# A minibinder on the strand edges of an endonuclease/exonuclease/phosphatase domain

The starting design is a 66-residue minibinder that lays two of its strands alongside strands of its target, an endonuclease/exonuclease/phosphatase domain-containing protein from Oscillatoriales. Every structure and binding effect described here is computed, and none is measured.

Target sequence: MLIYEFYERSLEIQDLIKRLKKESLPVIVAGDFNMSEQSQDYYYLKQVLTDSFRVSGIGFGLTWPAGWRLDFLIPNSTWKLDYPLFRIDYIWYSNHWVSMSVEILKTTGSDHLPLVAELVLIK

Starting design: QDSILTARVIVLDENTLLVLIENRTKDAVKRGIVRLEIEGDENIVALIPKKLPSGEIVPFRVFFIR

A model of the two together, with the target as the first chain:
């Protein structure tokens, strides 16, 4: 199941790259890529887009999983710790933009931490 | 600030948006800010710092991976 999910996501990414090569407008791509910076798909995306977090983010950029519960350690606790282990959510942009800031926010109920990118249109 | 530029969002398919930033005023706009809050996890603040003449439209595409 996990191997099949990785294969399907990689096909979506490759299809996106083909579409991006035909695109002349400024582009922003965002979402759950389910990939690390070490993946081949990351390498291919970097050839056509810019990773906003690597330009203007601070820290490791980890986004998943979010909202660790402490009730197995502290009975009756409703506390959550945001200790994500992976950076799998990205906001990419075309060369028409520049990234001014990227923030990883605290969870609001999702198992992914939200991210906000501030992008300036330069051309 | 919040009524100077108009953002029109056209849904092209499940994962693709065309965003049109439009100056519908009679005056040039020096700077615009557009916030896209889609599904809550990835938020985009697009800044259009260049002067935007009356009637000008700035298009861009947003793609999503889910």
């Amino acid at each position: 199941m996990l191997i099949y999910e990785f294969y399907e996501r990689s096909l979506e990414i490759q299809d996106l790259i083909k579409r991006l090569k035909k695109e002349s407008l400024p582009v922003i791509v965002a979402g759950d890529f389910n990939m690390s910076e070490q993946s081949q798909d990351y390498y291919y995306l970097k050839q056509v887009l810019t990773d906003s977090f690597r330009v203007s983010g601070i820290g490791f950029g980890l986004t998943w999983p979010a909202g660790w519960r402490l009730d197995f350690l502290i009975p009756n606790s409703t506390w959550k710790l945001d200790y994500p282990l992976f950076r799998i959510d990205y906001i990419w942009y075309s060369n028409h933009w520049v990234s001014m800031s990227v923030e990883i926010l605290k969870t609001t109920g999702s198992d992914h931490l939200p991210l906000v990118a501030e992008l300036v249109l330069i051309k | 600030q919040d009524s100077i530029l108009t953002a029109r969002v056209i849904v092209l398919d499940e994962n693709t948006l065309l965003v049109l930033i439009e100056n519908r005023t009679k005056d040039a706009v020096k700077r615009g800010i557009v916030r896209l809050e889609i599904e809550g996890d990835e938020n985009i603040v697009a800044l259009i710092p260049k002067k935007l003449p009356s009637g000008e439209i700035v298009p861009f595409r947003v793609f999503f991976i889910r």

The binder's strand 4, from Asp41 to Ile48, forms backbone hydrogen bonds with the target between Leu115 and Leu121. Its strand 5, from Pro59 to Ile65, pairs with the target between Pro26 and Asp32 and reaches a neighboring helix, where target Arg19 also meets binder Asp13 and Thr16. Each new design is built on the best so far, the incumbent, and compared with it.

## Strand 4 and its neighbors

What happens with I38L and V45T? Binder Ile38 has no steady target contact, while Val45 pairs with target Ala117 and Leu119 and rests against Glu118. Computed binding goes down. Leu38 only grazes target Ala30 and Thr45 keeps valine's partners, so the contacts do not explain the loss.

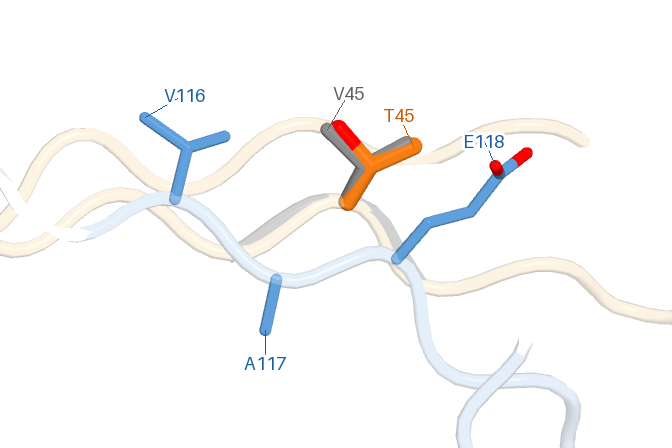
V45T beside target Val116, Ala117 and Glu118, with the old side chain gray, the new one orange and target residues blue. Here and below, any dashes link polar atoms that lie close in one sampled model; the description keeps to bonds found in a majority of the models.

Can T16Q and F60Y be accommodated? Binder Thr16 hydrogen-bonds to target Arg19, and Phe60 nestles against target Pro26, Ile28 and Trp97. The pair is predicted to be severely damaging, and the design cannot be placed reliably. A hydroxyl may suit that nonpolar patch poorly, though the longer glutamine could also be responsible.

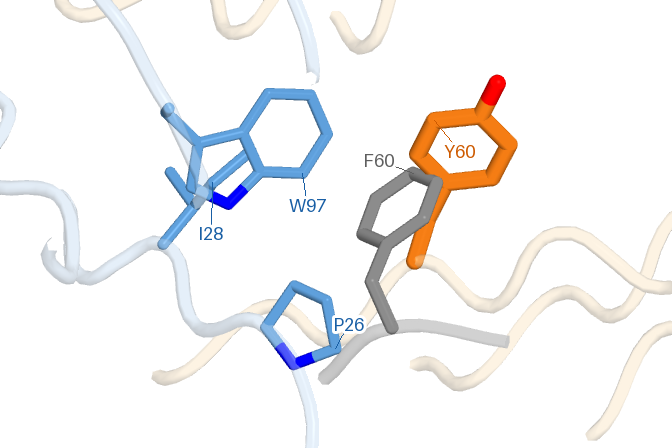
F60Y, laid onto the earlier design's pose, with target Pro26, Ile28 and Trp97.

How do two aromatic substitutions, E42F and L47Y, fare? Binder Glu42 lies against target Ala30, Gly31, Ile91 and Leu115, close to the like charge of Asp89. Binder Leu47 touches target Glu118 and Val120. The pair is predicted to improve binding, and this design becomes the incumbent. Phe42 keeps glutamate's neighbors and now rests against Asp89, plausibly relieving repulsion while covering a largely nonpolar pocket. Tyr47 adds a hydrogen bond to Glu118 and reaches target Met100. Either could account for the gain.

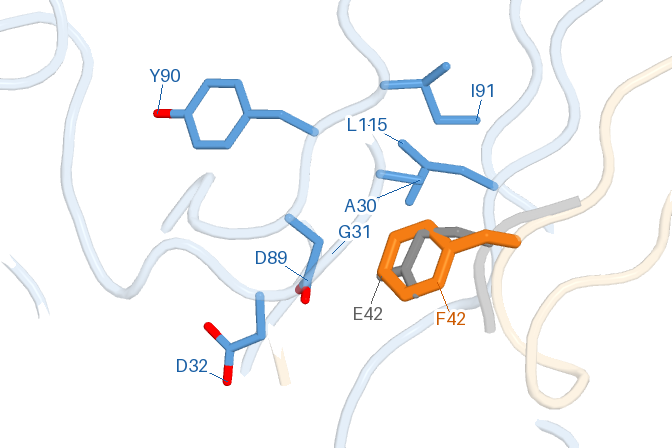
E42F among target Ala30, Gly31, Asp89, Ile91 and Leu115.

What if I38L and V45T return on this background, joined by T25S? Binder Thr25 is in a loop without steady target contact, Ile38 skims target Ala30, and Val45 still leans on target Glu118. Computed binding goes up, and all three substitutions are carried forward. Thr45 keeps its backbone bonds but leaves Glu118, while binder Asp41 gains target Pro114 and binder Asn43 loses target Val116. These small shifts offer no clear explanation; the difference from the earlier attempt could lie in Ser25 or in the changed background.

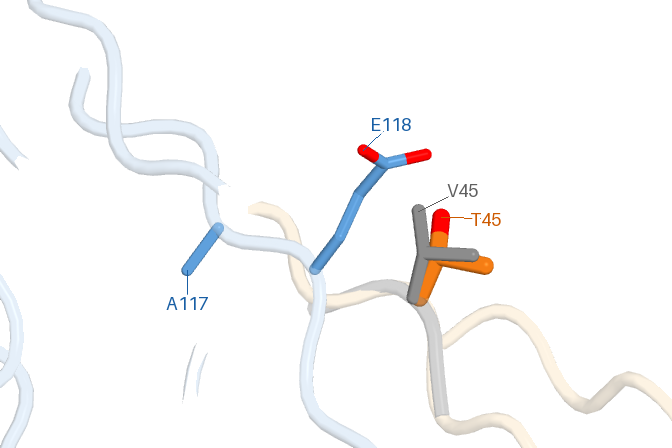
V45T next to target Ala117 and Glu118.

## Strand 5 and the nearby loops

Where do Y47D, P59T and F63Y lead? Binder Tyr47 hydrogen-bonds to target Glu118, Pro59 touches target Leu25, and Phe63 sits among target Leu16, Leu20, Val27 and Val29. Computed binding falls steeply. The binder adopts a different pose, with none of the new residues in steady contact. Aspartate beside Glu118 would bring like charges together, a plausible cause that this design cannot isolate.

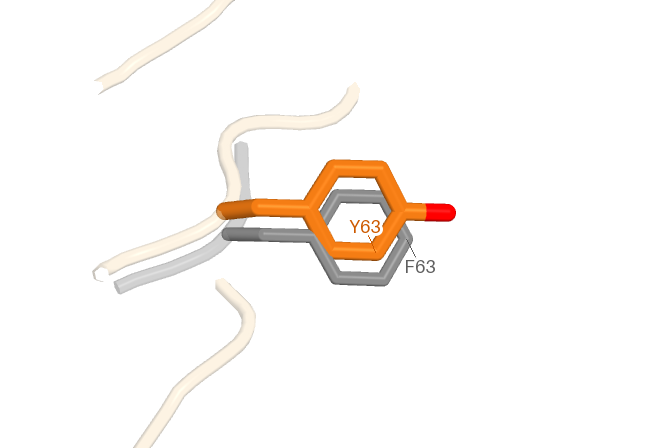
F63Y, with the old binder laid onto the new pose and no target residue close enough to draw.

And P49A, F60Y and R66E? Binder Pro49 touches target Val120, Phe60 covers the patch around target Trp97, and Arg66 has a backbone hydrogen bond to target Arg9. These substitutions are predicted to impair binding greatly. The pose shifts: Ala49 loses contact, Tyr60 loses target Ile28, and the links to target Arg19 break, although Glu66 keeps its backbone bond. Tyr60 is again a suspect, but again has company.

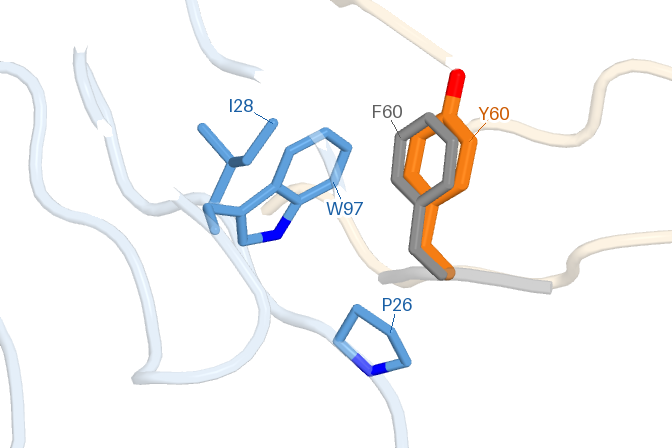
F60Y with target Pro26, Ile28 and Trp97.

Do V11P and F64I matter? Binder Val11, in strand 1, makes no steady target contact, and Phe64 only brushes target Ala30. The combination is predicted to be advantageous and becomes the incumbent. Neither position gains a partner, but binder Ile65 trades target Leu16 for Val29 and Gly31. The effect may be indirect, with the strand-favoring Ile64 adjusting how its neighbor sits.

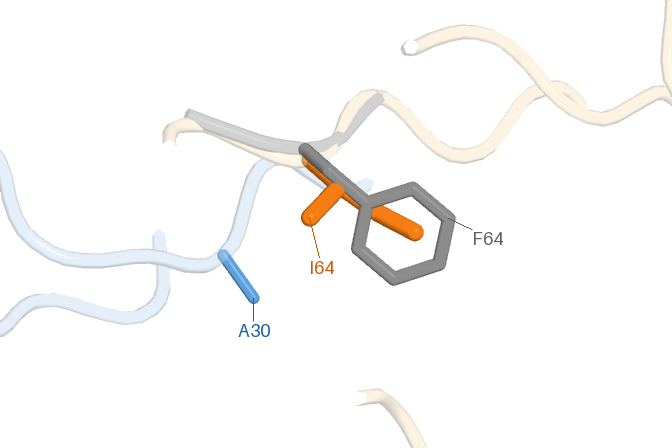
F64I near target Ala30.

What comes of adding polarity with F42Y and F60D? Binder Phe42 occupies the pocket by target Ile91, and Phe60 lies against target Pro26, Ile28 and Trp97. The predicted damage is large, and no dependable binding arrangement emerges. Aspartate would replace a ring with a charge on a nonpolar surface, and the Tyr42 hydroxyl may also crowd its pocket.

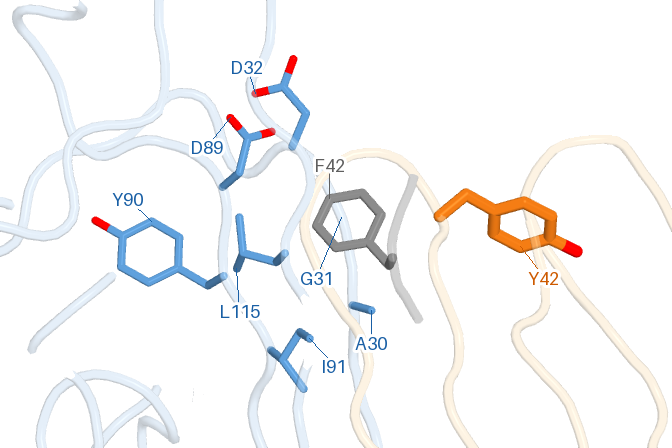
F42Y, laid onto the earlier design's pose, with target Ala30, Gly31, Asp89, Ile91 and Leu115.

## Side chains along the paired strands

How does strand 4 respond to A46Q and Y47F? Binder Ala46 touches target Trp97, while Tyr47 contacts target Met100, Glu118 and Val120 and pairs with Leu119 and Leu121. Computed binding drops sharply. Gln46 takes the backbone bonds to target Ala117 and Leu119 that belonged to binder Thr45, and Phe47 moves to Trp97 and Leu121. The strand appears to slip out of register, perhaps because polar glutamine suits the spot by Trp97 poorly.

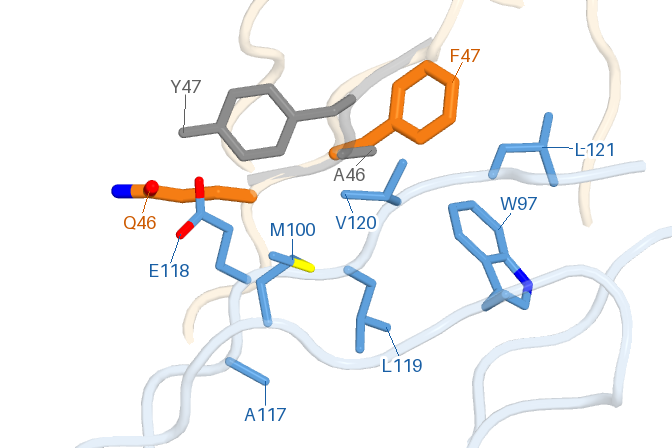
Y47F and A46Q with target Trp97, Met100 and the stretch from Ala117 to Leu121.

Is there room for I44Y and F63W? Binder Ile44 fits against target Ile28, Ile91 and Leu119, and Phe63 lies between the target's helix and strand. The larger residues are predicted to be highly damaging. Tyr44 loses Ile91 and Leu119, Trp63 gives up target Leu20 and Val27 while reaching Arg19, and binder Phe42 also loses Ile91. Extra bulk probably disturbs a close fit.

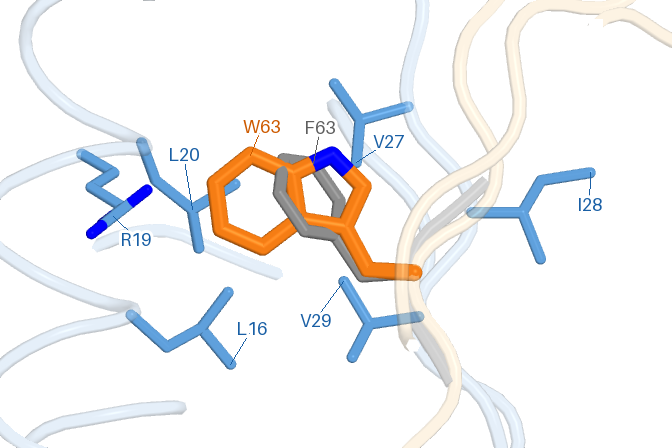
F63W among target Leu16, Arg19, Leu20, Val27 and Val29.

What about going smaller, with F42A and F63L? Binder Phe42 spans target Ala30, Gly31, Asp89, Ile91 and Leu115, while Phe63 reaches target Leu16, Leu20, Val27 and Val29. Here computed binding goes far down. Ala42 retains only Ile91, and Leu63 only Val29 and its backbone bonds. Both sites are likely left underfilled.

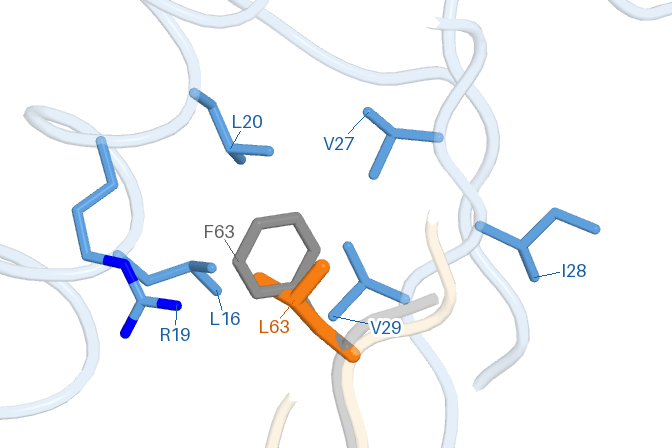
F63L with target Leu16, Leu20, Val27 and Val29.

What follows from T16I together with F42E, which restores the original glutamate? Binder Thr16 hydrogen-bonds to target Arg19, and Phe42 sits beside target Asp89. The design is predicted to bind much more weakly. Glu42 brings back the like-charge pairing and loses target Leu115. Ile16 has no hydroxyl to offer Arg19, and binder Asp13 loses its salt bridge there too, so both sites may contribute.

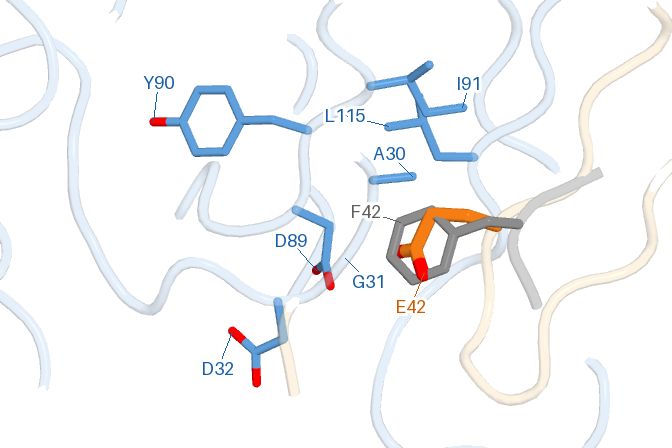
F42E among target Ala30, Gly31, Asp89, Ile91 and Leu115.

Which way do D41Q, I64E and R66Q move things? Binder Asp41 hydrogen-bonds to target Thr108 and touches Pro114, Ile64 grazes target Ala30, and Arg66 has its backbone bond to target Arg9. The set is predicted to impair binding. Gln41 adds hydrogen bonds to target Ser110 and the backbone of His112, and the other two positions keep their contacts, but binder Ile65 loses target Val29. Glutamate may support strand 5 less well than isoleucine, outweighing the added bonds.

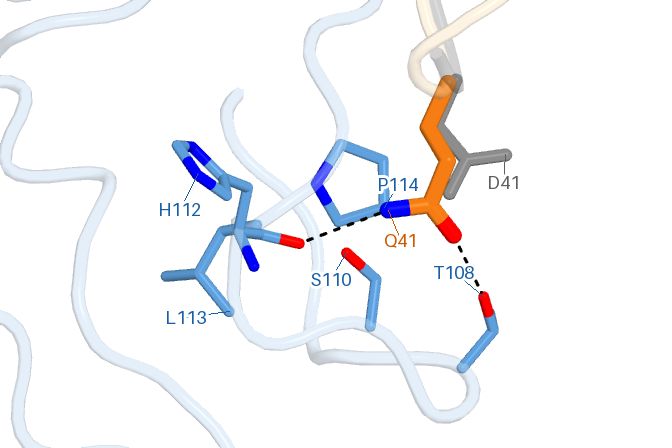
D41Q with target Thr108, Ser110, His112 and Pro114.

## Beside the helix and across the sheet

What do R61I and F63Y do? Binder Arg61 forms a salt bridge with target Glu23 and touches Leu25, and Phe63 lies against the helix at target Leu16 and Leu20. The pair is predicted to be tolerated, with no clear gain, so the incumbent stays. Ile61 exchanges the salt bridge for contact with target Val27, which Tyr63 gives up along with Leu20. Backbone pairing holds. Tyrosine can evidently fit here, making it a less likely sole cause of the earlier change of pose.

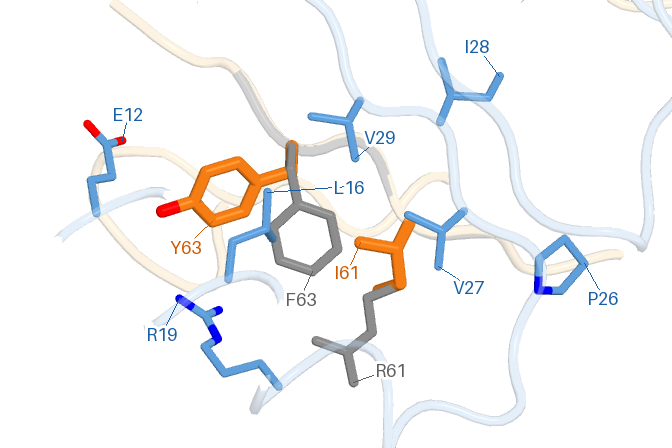
F63Y and R61I with target Leu16, Pro26, Val27, Ile28 and Val29.

How about A46M, R61N and I65Y? Binder Ala46 touches target Trp97, Arg61 bridges to target Glu23, and Ile65 contacts target Arg9, Glu12, Val29, Gly31 and Phe33. Computed binding hardly moves, and the design is not adopted. Met46 adds target Ile28, Asn61 hydrogen-bonds to Glu23, and Tyr65 swaps Gly31 and Phe33 for target Leu16. Position 46 apparently has room for a longer nonpolar chain, and the salt bridge again looks dispensable.

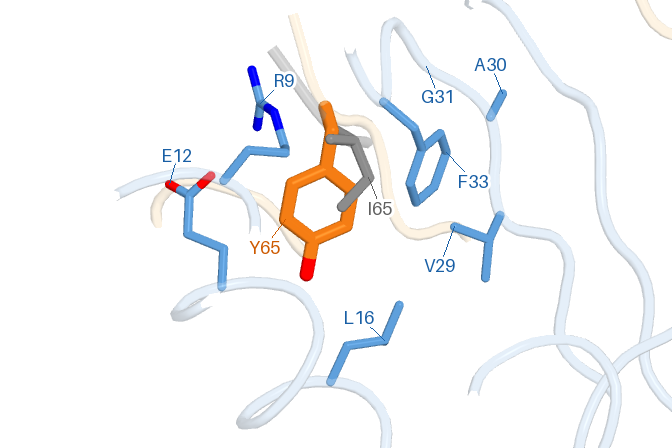
I65Y with target Arg9, Glu12, Leu16, Val29, Gly31 and Phe33.

Suppose P11V and Y47L restore two starting residues: what changes? Binder Pro11 has no steady target partner, whereas Tyr47 hydrogen-bonds to target Glu118 and touches Met100 and Val120. The reversal is predicted to be roughly neutral, leaving the incumbent in place. Leu47 keeps Val120 and its backbone bonds, and binder Thr45 picks up Glu118. This suggests, without proving it, that Phe42 and Ile64 matter more than the substitutions they arrived with.

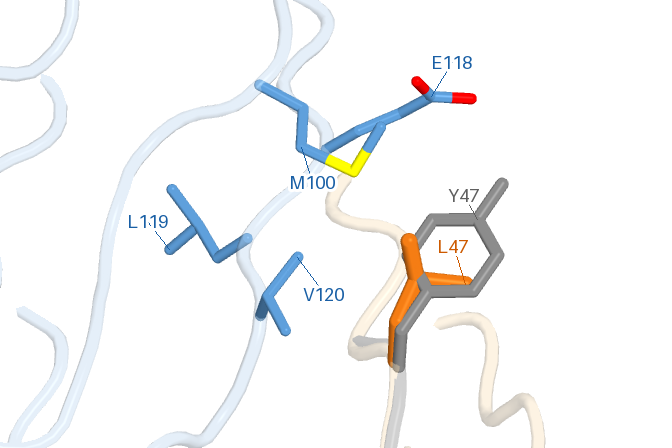
Y47L beside target Met100, Glu118, Leu119 and Val120.

## Backbone pairing and the pockets beside it

Can N43Q and T45L be made where the contacts are backbone bonds? Binder Asn43 pairs with target Leu115 and Ala117, and Thr45 with target Ala117 and Leu119. Computed binding goes down heavily. The pose shifts, both new residues lose steady contact, and binder Leu5 pairs with target Leu121. Valine and threonine both branch near the backbone and favor strands, so losing that shape at position 45 may loosen the edge.

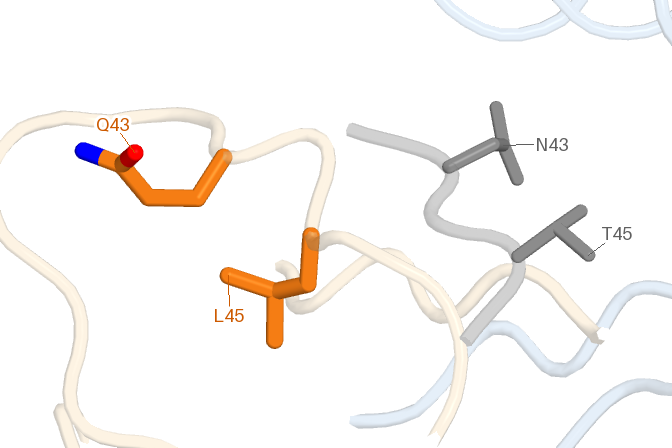
N43Q and T45L, with the old binder laid onto the new pose and no target residue near enough to draw.

What is the effect of F42L with P59Y? Binder Phe42 reaches across its pocket to target Asp89 and Ile91, and Pro59 touches target Leu25. These substitutions are predicted to be damaging. Tyr59 keeps Leu25, but Leu42 falls short of Asp89 and Ile91, and the links to target Arg19 disappear. Nonpolar character may not suffice at position 42 without the ring's reach.

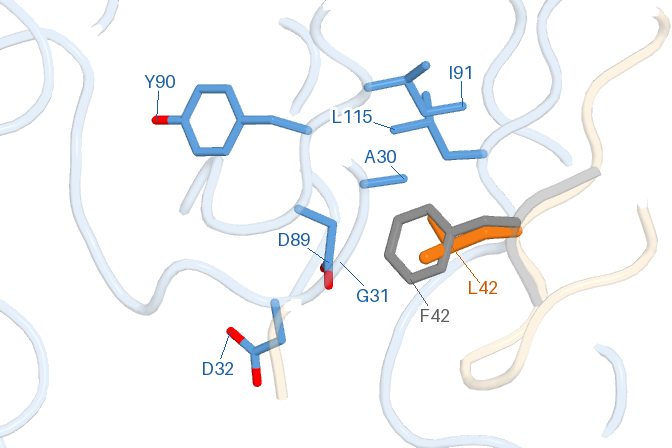
F42L with target Ala30, Gly31, Asp89, Ile91 and Leu115.

Can the amides of F63N and I65Q stand in for nonpolar side chains? Binder Phe63 covers target Leu16, Leu20, Val27 and Val29, while Ile65 extends from target Val29 toward Arg9 and Phe33. The pair is predicted to impair binding severely. Backbone pairing survives and Gln65 hydrogen-bonds to target Glu12, but Asn63 keeps only Val29 among its side-chain partners, and Gln65 loses Arg9 and Val29. The new bond probably cannot repay the lost nonpolar cover.

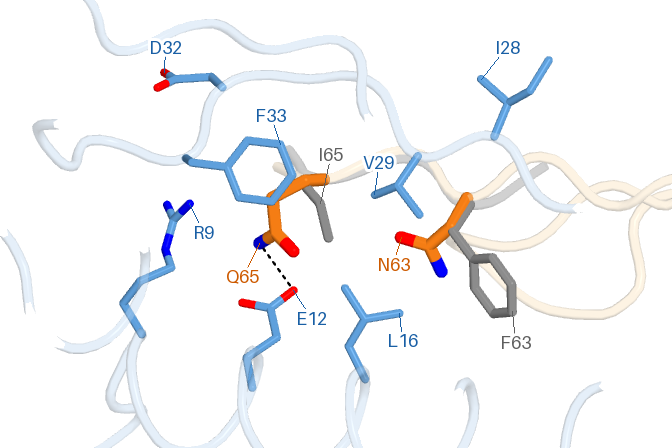
I65Q and F63N with target Arg9, Glu12, Leu16, Val29 and Phe33.

## What this target wants

The best design carries V11P, T25S, I38L, E42F, V45T, L47Y and F64I. It is predicted to bind far better than the start, with a confidently modelled interface.

Best design: QDSILTARVIPLDENTLLVLIENRSKDAVKRGIVRLELEGDFNITAYIPKKLPSGEIVPFRVFIIR

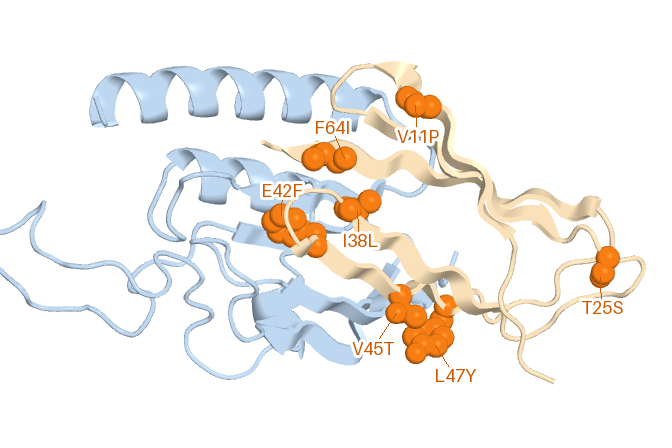
The whole final complex, with the target pale blue, the binder pale orange and side chains that differ from the start as orange spheres.

The predictions favor two binder strands held in register, with backbone bonds from positions 41, 43, 45 and 47 on one and 61, 63 and 65 on the other. Because substitutions always come in groups, individual preferences remain inferences.

On the binder, the predictions favor phenylalanine at 42 for the pocket by target Ile91, phenylalanine at 60 against target Trp97, and phenylalanine or possibly tyrosine at 63 against the helix. They favor isoleucine at 44 and 64, threonine or valine at 45, and a sizable hydrophobic residue at 65. Binder Asp13 and Thr16 seem worth keeping for target Arg19. There is more latitude at 61, at 47 for leucine or tyrosine, and at 46 for alanine or methionine.

The predictions disfavor acidic side chains facing target Asp89 or Glu118, added polarity at binder positions 46 and 60, smaller residues at 42 or 63, and excess bulk at 44 or 63. Extra hydrogen bonds appear to count for less than well-filled nonpolar pockets and intact strand pairing.